The binder covers a stretch of shikimate kinase from Arcanobacterium phocae where helices meet loops and nonpolar side chains lie among charged ones. It is a minibinder of 65 residues, folded into three helices.

Target sequence: MTAIVIIGPDGAGKTTLVAGLETHGYTVADVDTIVAEQLGVSDEDLFTEIPCSQRHVLAGDLIRDLFTDIAAEPETDFAVALPADFFEHEYLSSMVFDAKREARVFVLSLECSVAELVKRLGLFGPRATNIVLPRKELRMWLNERMPQYQKYADWTLDTTGYTLAQMADAVPKHVIMLINSASSPS

Starting binder: RRRFRDARDLLRWLRRVVRNIPNSRLRRIIRETYEEFRREFGDNPSEDDYRALYRYLKRLLRLWR

In silico complex, binder last:
């Protein structure tokens, strides 16, 4: 049984996909959500109110425990969504590489167009303002991160244009079918 | 739900938040966004305008961290 590790930028659909996999019998964890709960803050407040170093220590401890559980429970189907910036920390990234090398995880990278991320995240400034989302700089920044996600990915899924319903149902089914096909001898 | 009384209150929040962000490009973009907000609304923005900026910056930080 191979655990599913989900990576990619916020807004690409990681949380929705994890919830969809849970309805298909997966034991799931969204690392950012759990860290926020442990700290008593909202998901949005996690990145404004909590120092980066504190977030990454807690995320690292949680990921280590989850990967230990994955190794100890080969009969359990796990799905884990990682923080969008997990690869910026060698401790976190090395755990993912080790799990991949040992064939304990399948890494699914989600990606999404800037326009769709803006729409999904509601990145709209105050009304009647000249505040303009810096789309060019955001696109450049996302393009700089793409090789980092692709470095870890076993499969990359572009979620641009999928509805929330598709992300919660059709996409989990495709991911499960992909994993089952890779392990099937026929 | 956070409420800001005036632009100085928002600026104090922004300074605290920015201190927690290591990415210098993102820090610059947040500062420019605040400066543009101040140019558009001057000294006395409505509570709705403060709330909209606050929500926008939180979502930007979530994406661009």
């Amino acid at each position: 049984m191979t655990a599913i590790v989900i990576i990619g930028p916020d807004g690409a659909g990681k949380t929705t996909l994890v919830a969809g996999l849970e309805t298909h019998g997966y034991t799931v964890a969204d690392v950012d959500t759990i860290v926020a709960e442990q700290l008593g803050v909202s998901d949005e407040d996690l990145f404004t109110e909590i120092p980066c170093s504190q977030r990454h220590v807690l995320a690292g401890d949680l990921i280590r425990d989850l990967f230990t559980d994955i190794a100890a429970e080969p009969e359990t189907d796990f799905a884990v969504a990682l923080p969008a910036d997990f690869f910026e920390h060698e401790y976190l990234s090395s755990m993912v590489f080790d799990a991949k090398r040992e064939a304990r995880v399948f890494v699914l990278s989600l990606e999404c167009s800037v326009a769709e991320l803006v729409k999904r995240l509601g990145l709209f400034g105050p009304r009647a303002t000249n505040i303009v989302l810096p789309r060019k700089e955001l696109r450049m920044w996302l393009n700089e991160r793409m090789p980092q996600y692709q470095k870890y990915a076993d499969w990359t899924l572009d979620t641009t244009g999928y509805t929330l319903a598709q992300m919660a149902d059709a996409v989990p089914k495709h991911v499960i079918m992909l994993i089952n096909s890779a392990s099937s001898p026929s | 739900r956070r409420r800001f009384r005036d632009a100085r209150d928002l600026l104090r929040w922004l300074r605290r938040v920015v201190r927690n962000i290591p990415n210098s490009r993102l820090r610059r973009i947040i500062r420019e966004t605040y400066e543009e907000f101040r140019r558009e609304f001057g000294d006395n923005p409505s509570e709705d305008d403060y709330r909209a900026l606050y929500r926008y910056l939180k979502r930007l930080l979530r994406l661009w961290r």

The structures and the effect of every mutation come from computer predictions, and none has been measured. Each step alters the baseline, the best design so far, and is compared with it.

## Step 1: R59->Q

Problem: On binder helix 3, R59 forms a salt bridge with target E44, hydrogen-bonds to the G122 backbone and rests against L123. What does R59->Q do?

Solution: Predicted affinity holds steady, and the baseline stays. Glutamine hydrogen-bonds to target E44 and still reaches L123, so a neutral polar side chain seems sufficient.

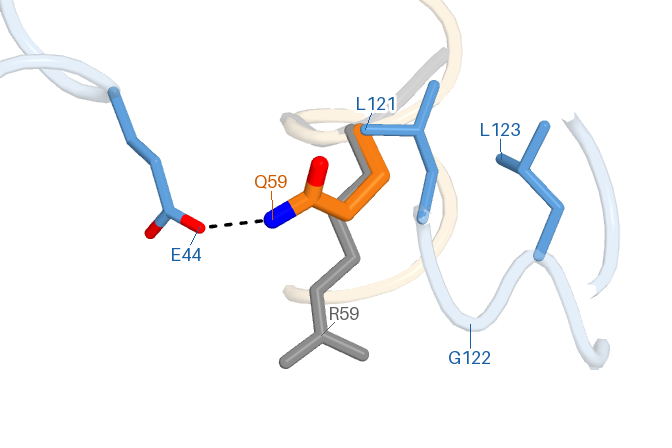
R59->Q near target E44, G122 and L123, with the old side chain gray, the new one orange and target residues blue. The close-ups each come from a single predicted structure, whose polar contacts are dashed; the description keeps to bonds found in a majority of the models.

## Step 2: L63->K

Problem: Binder L63, also on helix 3, nestles against target L121 and L138. How does L63->K fare?

Solution: Predicted affinity falls sharply, and the mutation is discarded. The complex cannot be modelled reliably, so lysine's contacts are unknown. Burying a charge among leucines probably costs too much.

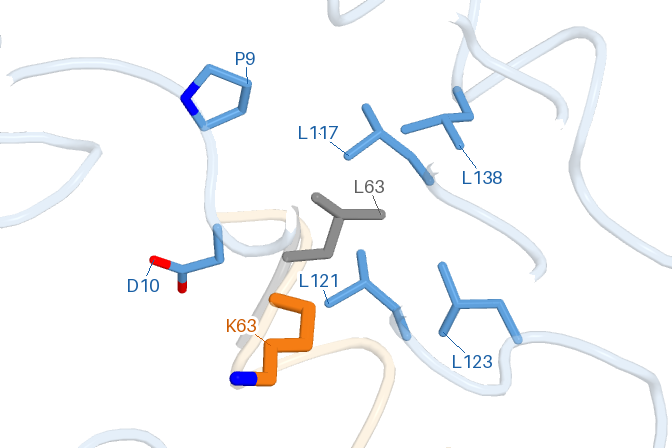
L63->K near target L117, L121, L123 and L138.

## Step 3: E40->N

Problem: E40 on binder helix 2 lies against target T129 and N130, hydrogen-bonding to the latter. What follows from E40->N?

Solution: The predicted effect is neutral, leaving the baseline in place. The shorter asparagine only grazes those residues, and binder R59 loses its salt bridge to target E44. Neither interaction appears essential.

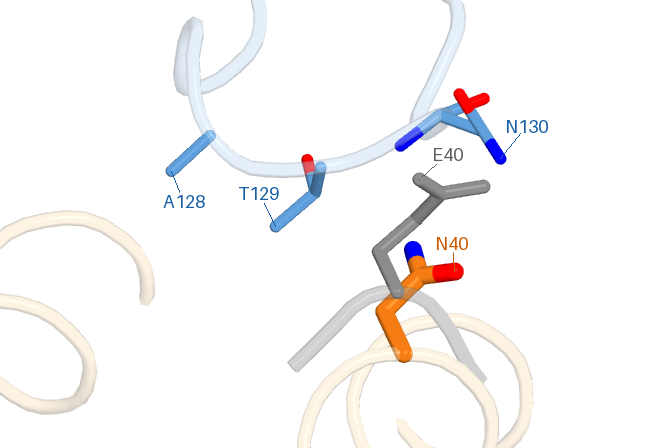
E40->N beside target A128, T129 and N130.

## Step 4: N20->P

Problem: N20 on binder helix 1 has no consistent contact with the target. What happens with N20->P?

Solution: Predicted affinity hardly moves, so asparagine stays. Proline makes no lasting contact either, and binder T33, K58 and W64 lose touch with target I131, T48 and P134, respectively. Proline often disrupts helices, but this position seems to tolerate it.

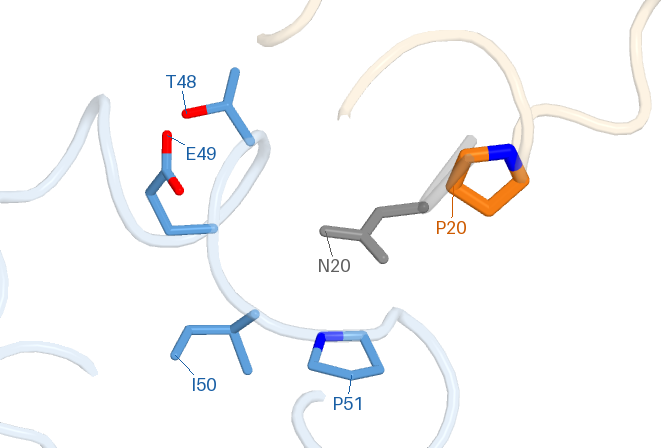
N20->P near target T48, E49, I50 and P51.

## Step 5: R28->M and E36->N

Problem: On binder helix 2, R28 forms a salt bridge with target E137, and E36 leans on target I131. What do R28->M and E36->N do together?

Solution: Their predicted effect is neutral, and neither is kept. Methionine finds no stable partner, and asparagine merely brushes target I131. Binder T33 also loses I131, while L63 gains target W141. The salt bridge looks dispensable, although paired mutations can mask each other.

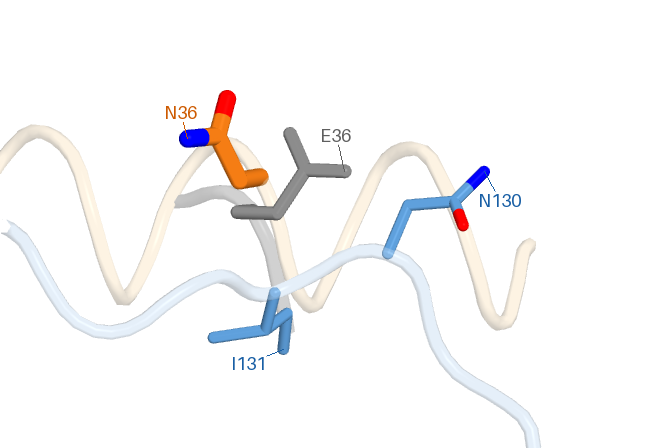
E36->N beside target N130 and I131.

## Step 6: Y50->L

Problem: Y50 on binder helix 3 makes no lasting contact with the target. How does Y50->L compare?

Solution: Predicted affinity rises, and L50 enters the baseline. Leucine does not engage the target either, so contacts cannot explain the gain. It may favor the helix or fit better within the binder.

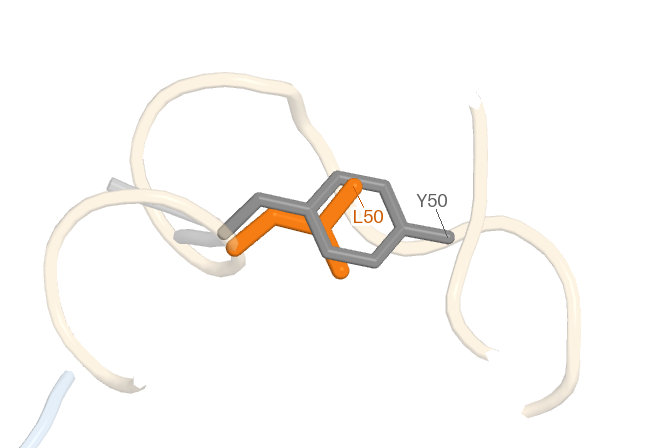
Y50->L, with no target residue close enough to draw.

## Step 7: L53->K and L63->D

Problem: On binder helix 3, L53 now only skims target P126 and I131, while L63 sits against target L121 and L138. What comes of L53->K with L63->D?

Solution: The predicted effect is strongly negative, and both are dropped. No trustworthy arrangement of the complex emerges. Together with step 2, this suggests that position 63 tolerates neither sign of charge, though K53 may share the blame.

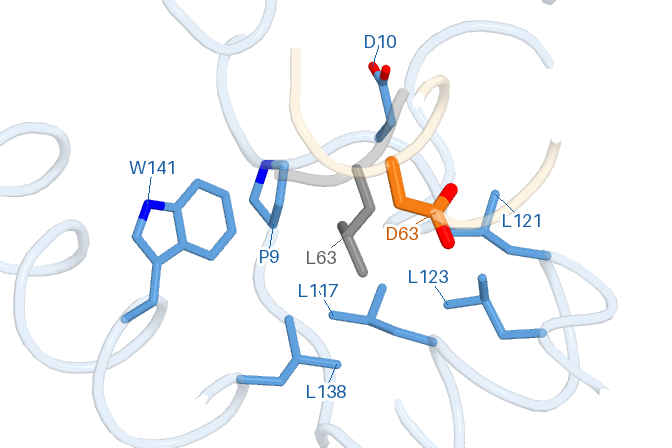
L63->D, with the variant laid onto the earlier design's pose, near target L117, L121, L138 and W141.

## Step 8: A52->G

Problem: The methyl group of A52, on binder helix 3, meets target P126. What does A52->G change?

Solution: Predicted affinity is essentially unchanged, and alanine remains. Glycine keeps only a faint contact with the target proline, suggesting that the methyl contributes little.

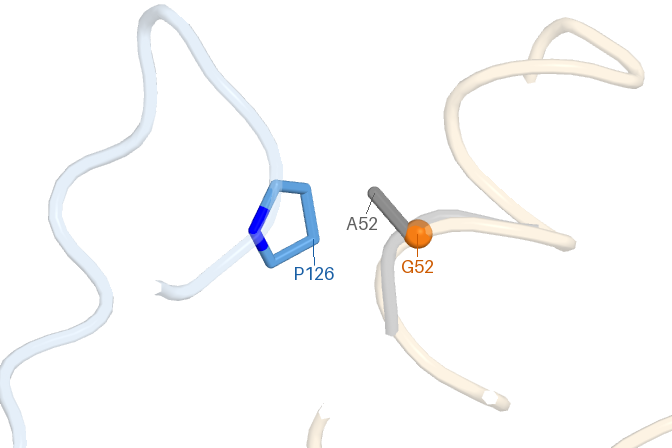
A52->G beside target P126.

## Step 9: Y56->R

Problem: Y56 on binder helix 3 spreads across target L123, F124, G125 and L133. What is the effect of Y56->R?

Solution: Predicted affinity falls steeply, so tyrosine stays. Arginine hydrogen-bonds to the backbone of target L123 and I131, while nearby contacts shift, with binder F37 losing target P126 and R59 losing L123. The new bonds apparently cannot replace a broad ring covering a largely nonpolar loop.

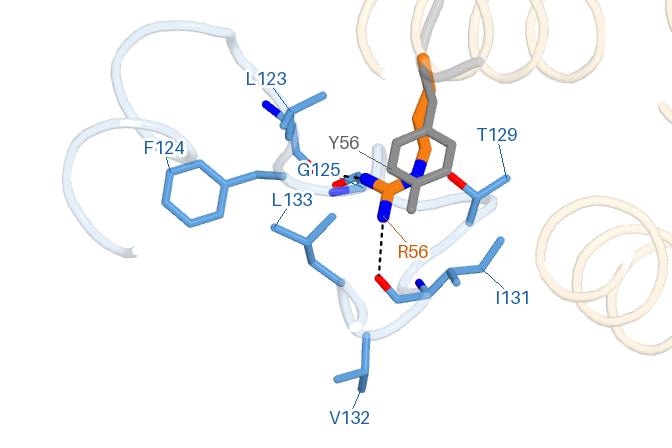
Y56->R among target L123, F124, G125, I131 and L133.

## Step 10: F41->D

Problem: In the current baseline, F41 on binder helix 2 touches target P126 and R127. How does F41->D turn out?

Solution: There is no appreciable change in predicted affinity, and the baseline stands. Aspartate makes no regular target contact. Binder F37 shifts from target P126 to T129, and binder L60 reaches target L123. Position 41 is probably peripheral enough to leave a charge in water.

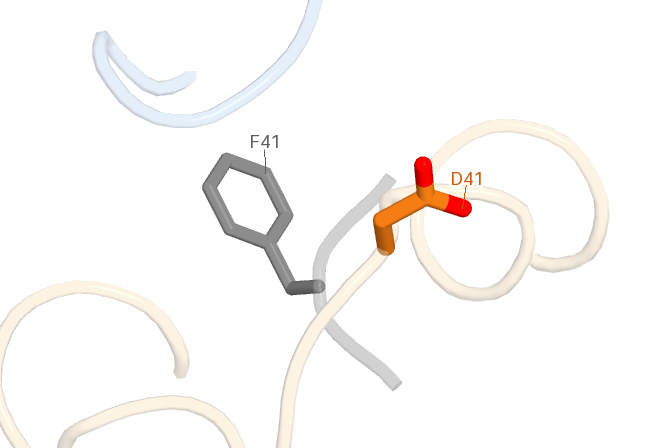
F41->D, with the old binder laid onto the new pose and no target residue close enough to draw.

## Step 11: L61->V

Problem: L61 on binder helix 3 rests on target T48. What does L61->V bring?

Solution: The predicted effect is positive, and V61 joins L50 in the baseline. Valine contacts both target F47 and T48. Binder N20 now reaches target P51 and Y56 reaches I131, although F37 loses P126. The shorter, branched side chain may let the binder settle more snugly.

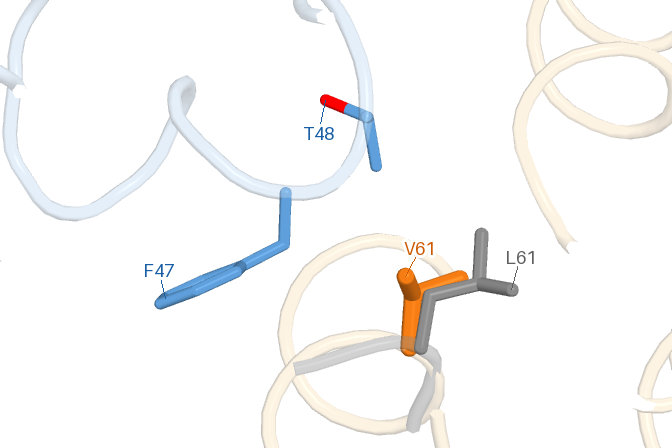
L61->V beside target F47 and T48.

## Step 12: R1->S and N20->D

Problem: R1, at the binder's N terminus, has no persistent target partner. Binder N20 now touches target P51 and hydrogen-bonds to the T48 backbone. What results from R1->S with N20->D?

Solution: Predicted affinity rises, and both mutations are carried forward. Aspartate lies against target P51 and C52, hydrogen-bonds to the C52 backbone and forms a salt bridge with R55. Serine grazes target D45, and binder R2 gains a salt bridge with target E49. Aspartate's charge pairing is a plausible cause, but neither mutation is tested alone.

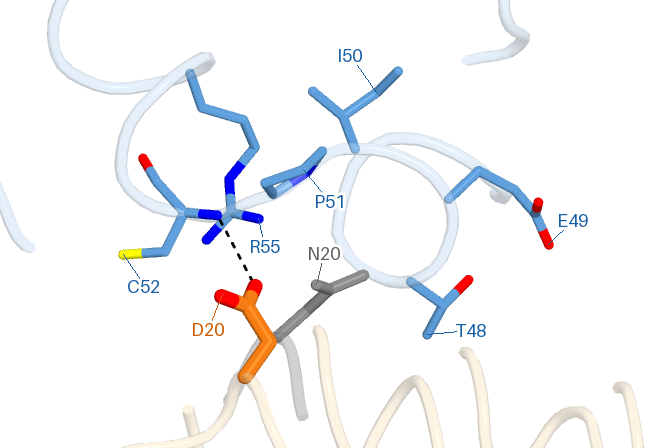
N20->D near target T48, P51, C52 and R55.

## Step 13: Y56->R

Problem: Binder Y56 now covers target L123, F124, G125 and I131. What does Y56->R do in this baseline?

Solution: The predicted effect is negative, though less severe than in step 9, and tyrosine is retained. Arginine touches target I131 and hydrogen-bonds to its backbone but leaves L123, F124 and G125. Binder A52 loses target P126, while L63 gains W141. Again, lost coverage of the loop is the likely cost.

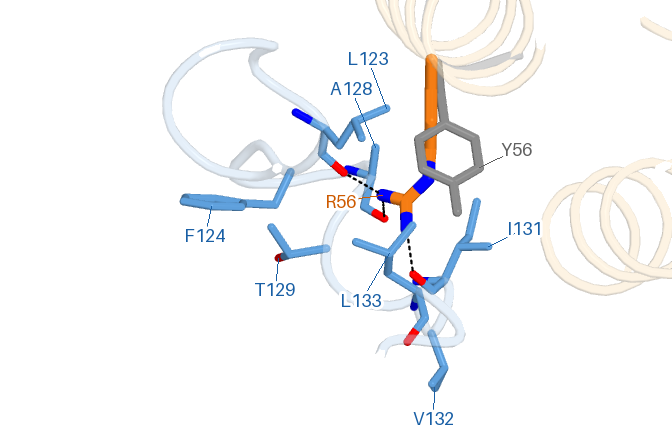
Y56->R among target L123, F124, I131 and L133.

## Step 14: R28->L and L60->D

Problem: Binder R28 still pairs with target E137, and L60 on binder helix 3 lies against target L123. How do R28->L and L60->D fare together?

Solution: Predicted affinity falls a long way, and neither is adopted. L28 touches target E137 without a salt bridge, and D60 scarcely reaches target L123. Other contacts rearrange, with binder D49 pairing with target R127 and D20 losing P51. Since step 5 tolerates losing R28, the likelier cause is a charge beside the target's leucine, though this is not isolated.

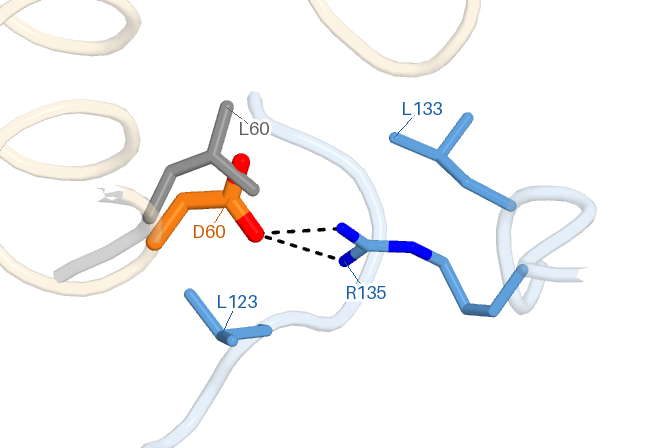
L60->D near target L123, L133 and R135.

## Step 15: W64->I

Problem: W64, at the end of binder helix 3, spans target P134, E137, L138 and W141. What happens with W64->I?

Solution: Predicted affinity falls, so tryptophan stays. Isoleucine keeps only target W141, touching it and hydrogen-bonding to it through the binder backbone. Binder L26, I29 and L63 gain contacts with target W141, E137 and L117, respectively. Even so, isoleucine seems too small to replace the broad indole ring.

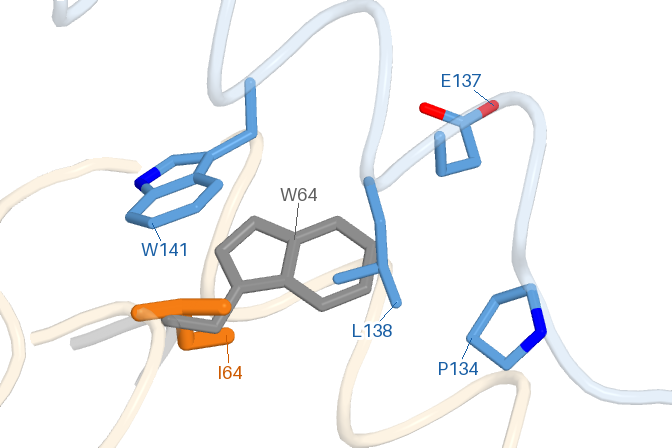
W64->I beside target P134, E137, L138 and W141.

## Step 16: F41->H

Problem: Binder F41 now sits against target A128 and T129. What follows from F41->H?

Solution: The predicted effect is negligible, and the baseline is unchanged. Histidine touches both only lightly, while hydrogen bonds appear between the binder S1 backbone and target D45, and between binder E40 and the target N130 backbone. As in step 10, phenylalanine seems optional here.

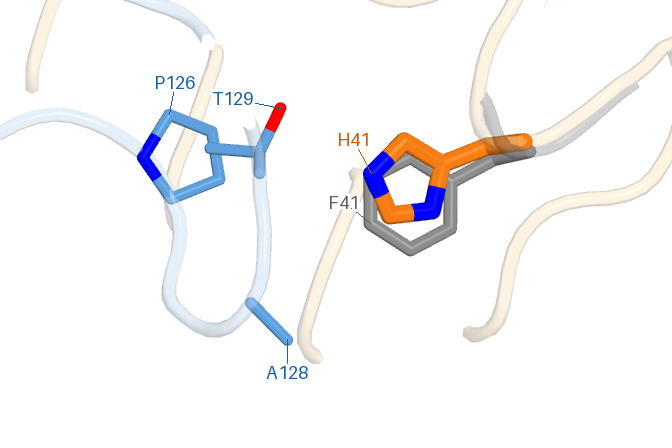
F41->H near target P126, A128 and T129.

## Step 17: F37->M

Problem: F37 on binder helix 2 contacts target P126 and I131. How does F37->M compare?

Solution: The predicted effect is negative, and phenylalanine is kept. Methionine holds no lasting target contact. Binder I29 gains target E137 and the R65 backbone hydrogen-bonds to target R145, evidently without compensating. A rigid ring probably fits this loop better than a flexible chain.

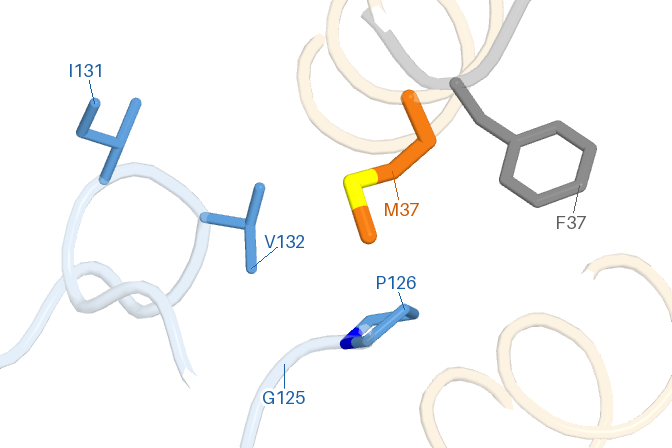
F37->M near target G125, P126, I131 and V132.

## What the target favors

The best design comes from step 12 and carries R1->S, N20->D, Y50->L and L61->V. Its predicted affinity is far above that of the starting binder, and its interface is modelled with confidence.

Final binder: SRRFRDARDLLRWLRRVVRDIPNSRLRRIIRETYEEFRREFGDNPSEDDLRALYRYLKRLVRLWR

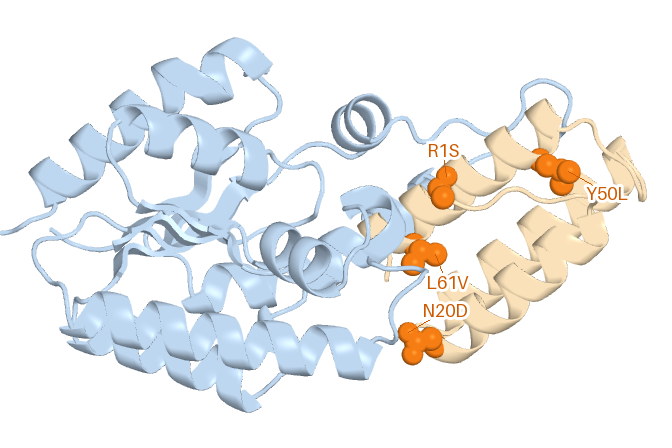
The final complex, with the target pale blue, the binder pale orange and side chains that differ from the start as orange spheres.

The predictions favor a nonpolar core carried mainly by binder helix 3. It needs a leucine-like side chain at 63 against target L121 and L138, a large aromatic at 64 over target P134, E137, L138 and W141, and a ring at 56 across target L123 to G125. Phenylalanine at 37 covers target P126 and I131, and leucine at 60 probably helps at target L123.

Beyond this core, the predictions prefer valine at binder position 61 against target F47 and T48, leucine at 50 away from the interface, and aspartate at 20 facing target R55, tested only alongside serine at 1. Binder positions 28, 36, 40, 41, 52 and 59 appear more forgiving. The changes to avoid are charges at 56, 63 and probably 60, and replacing the rings at 37 and 64 with smaller or more flexible chains.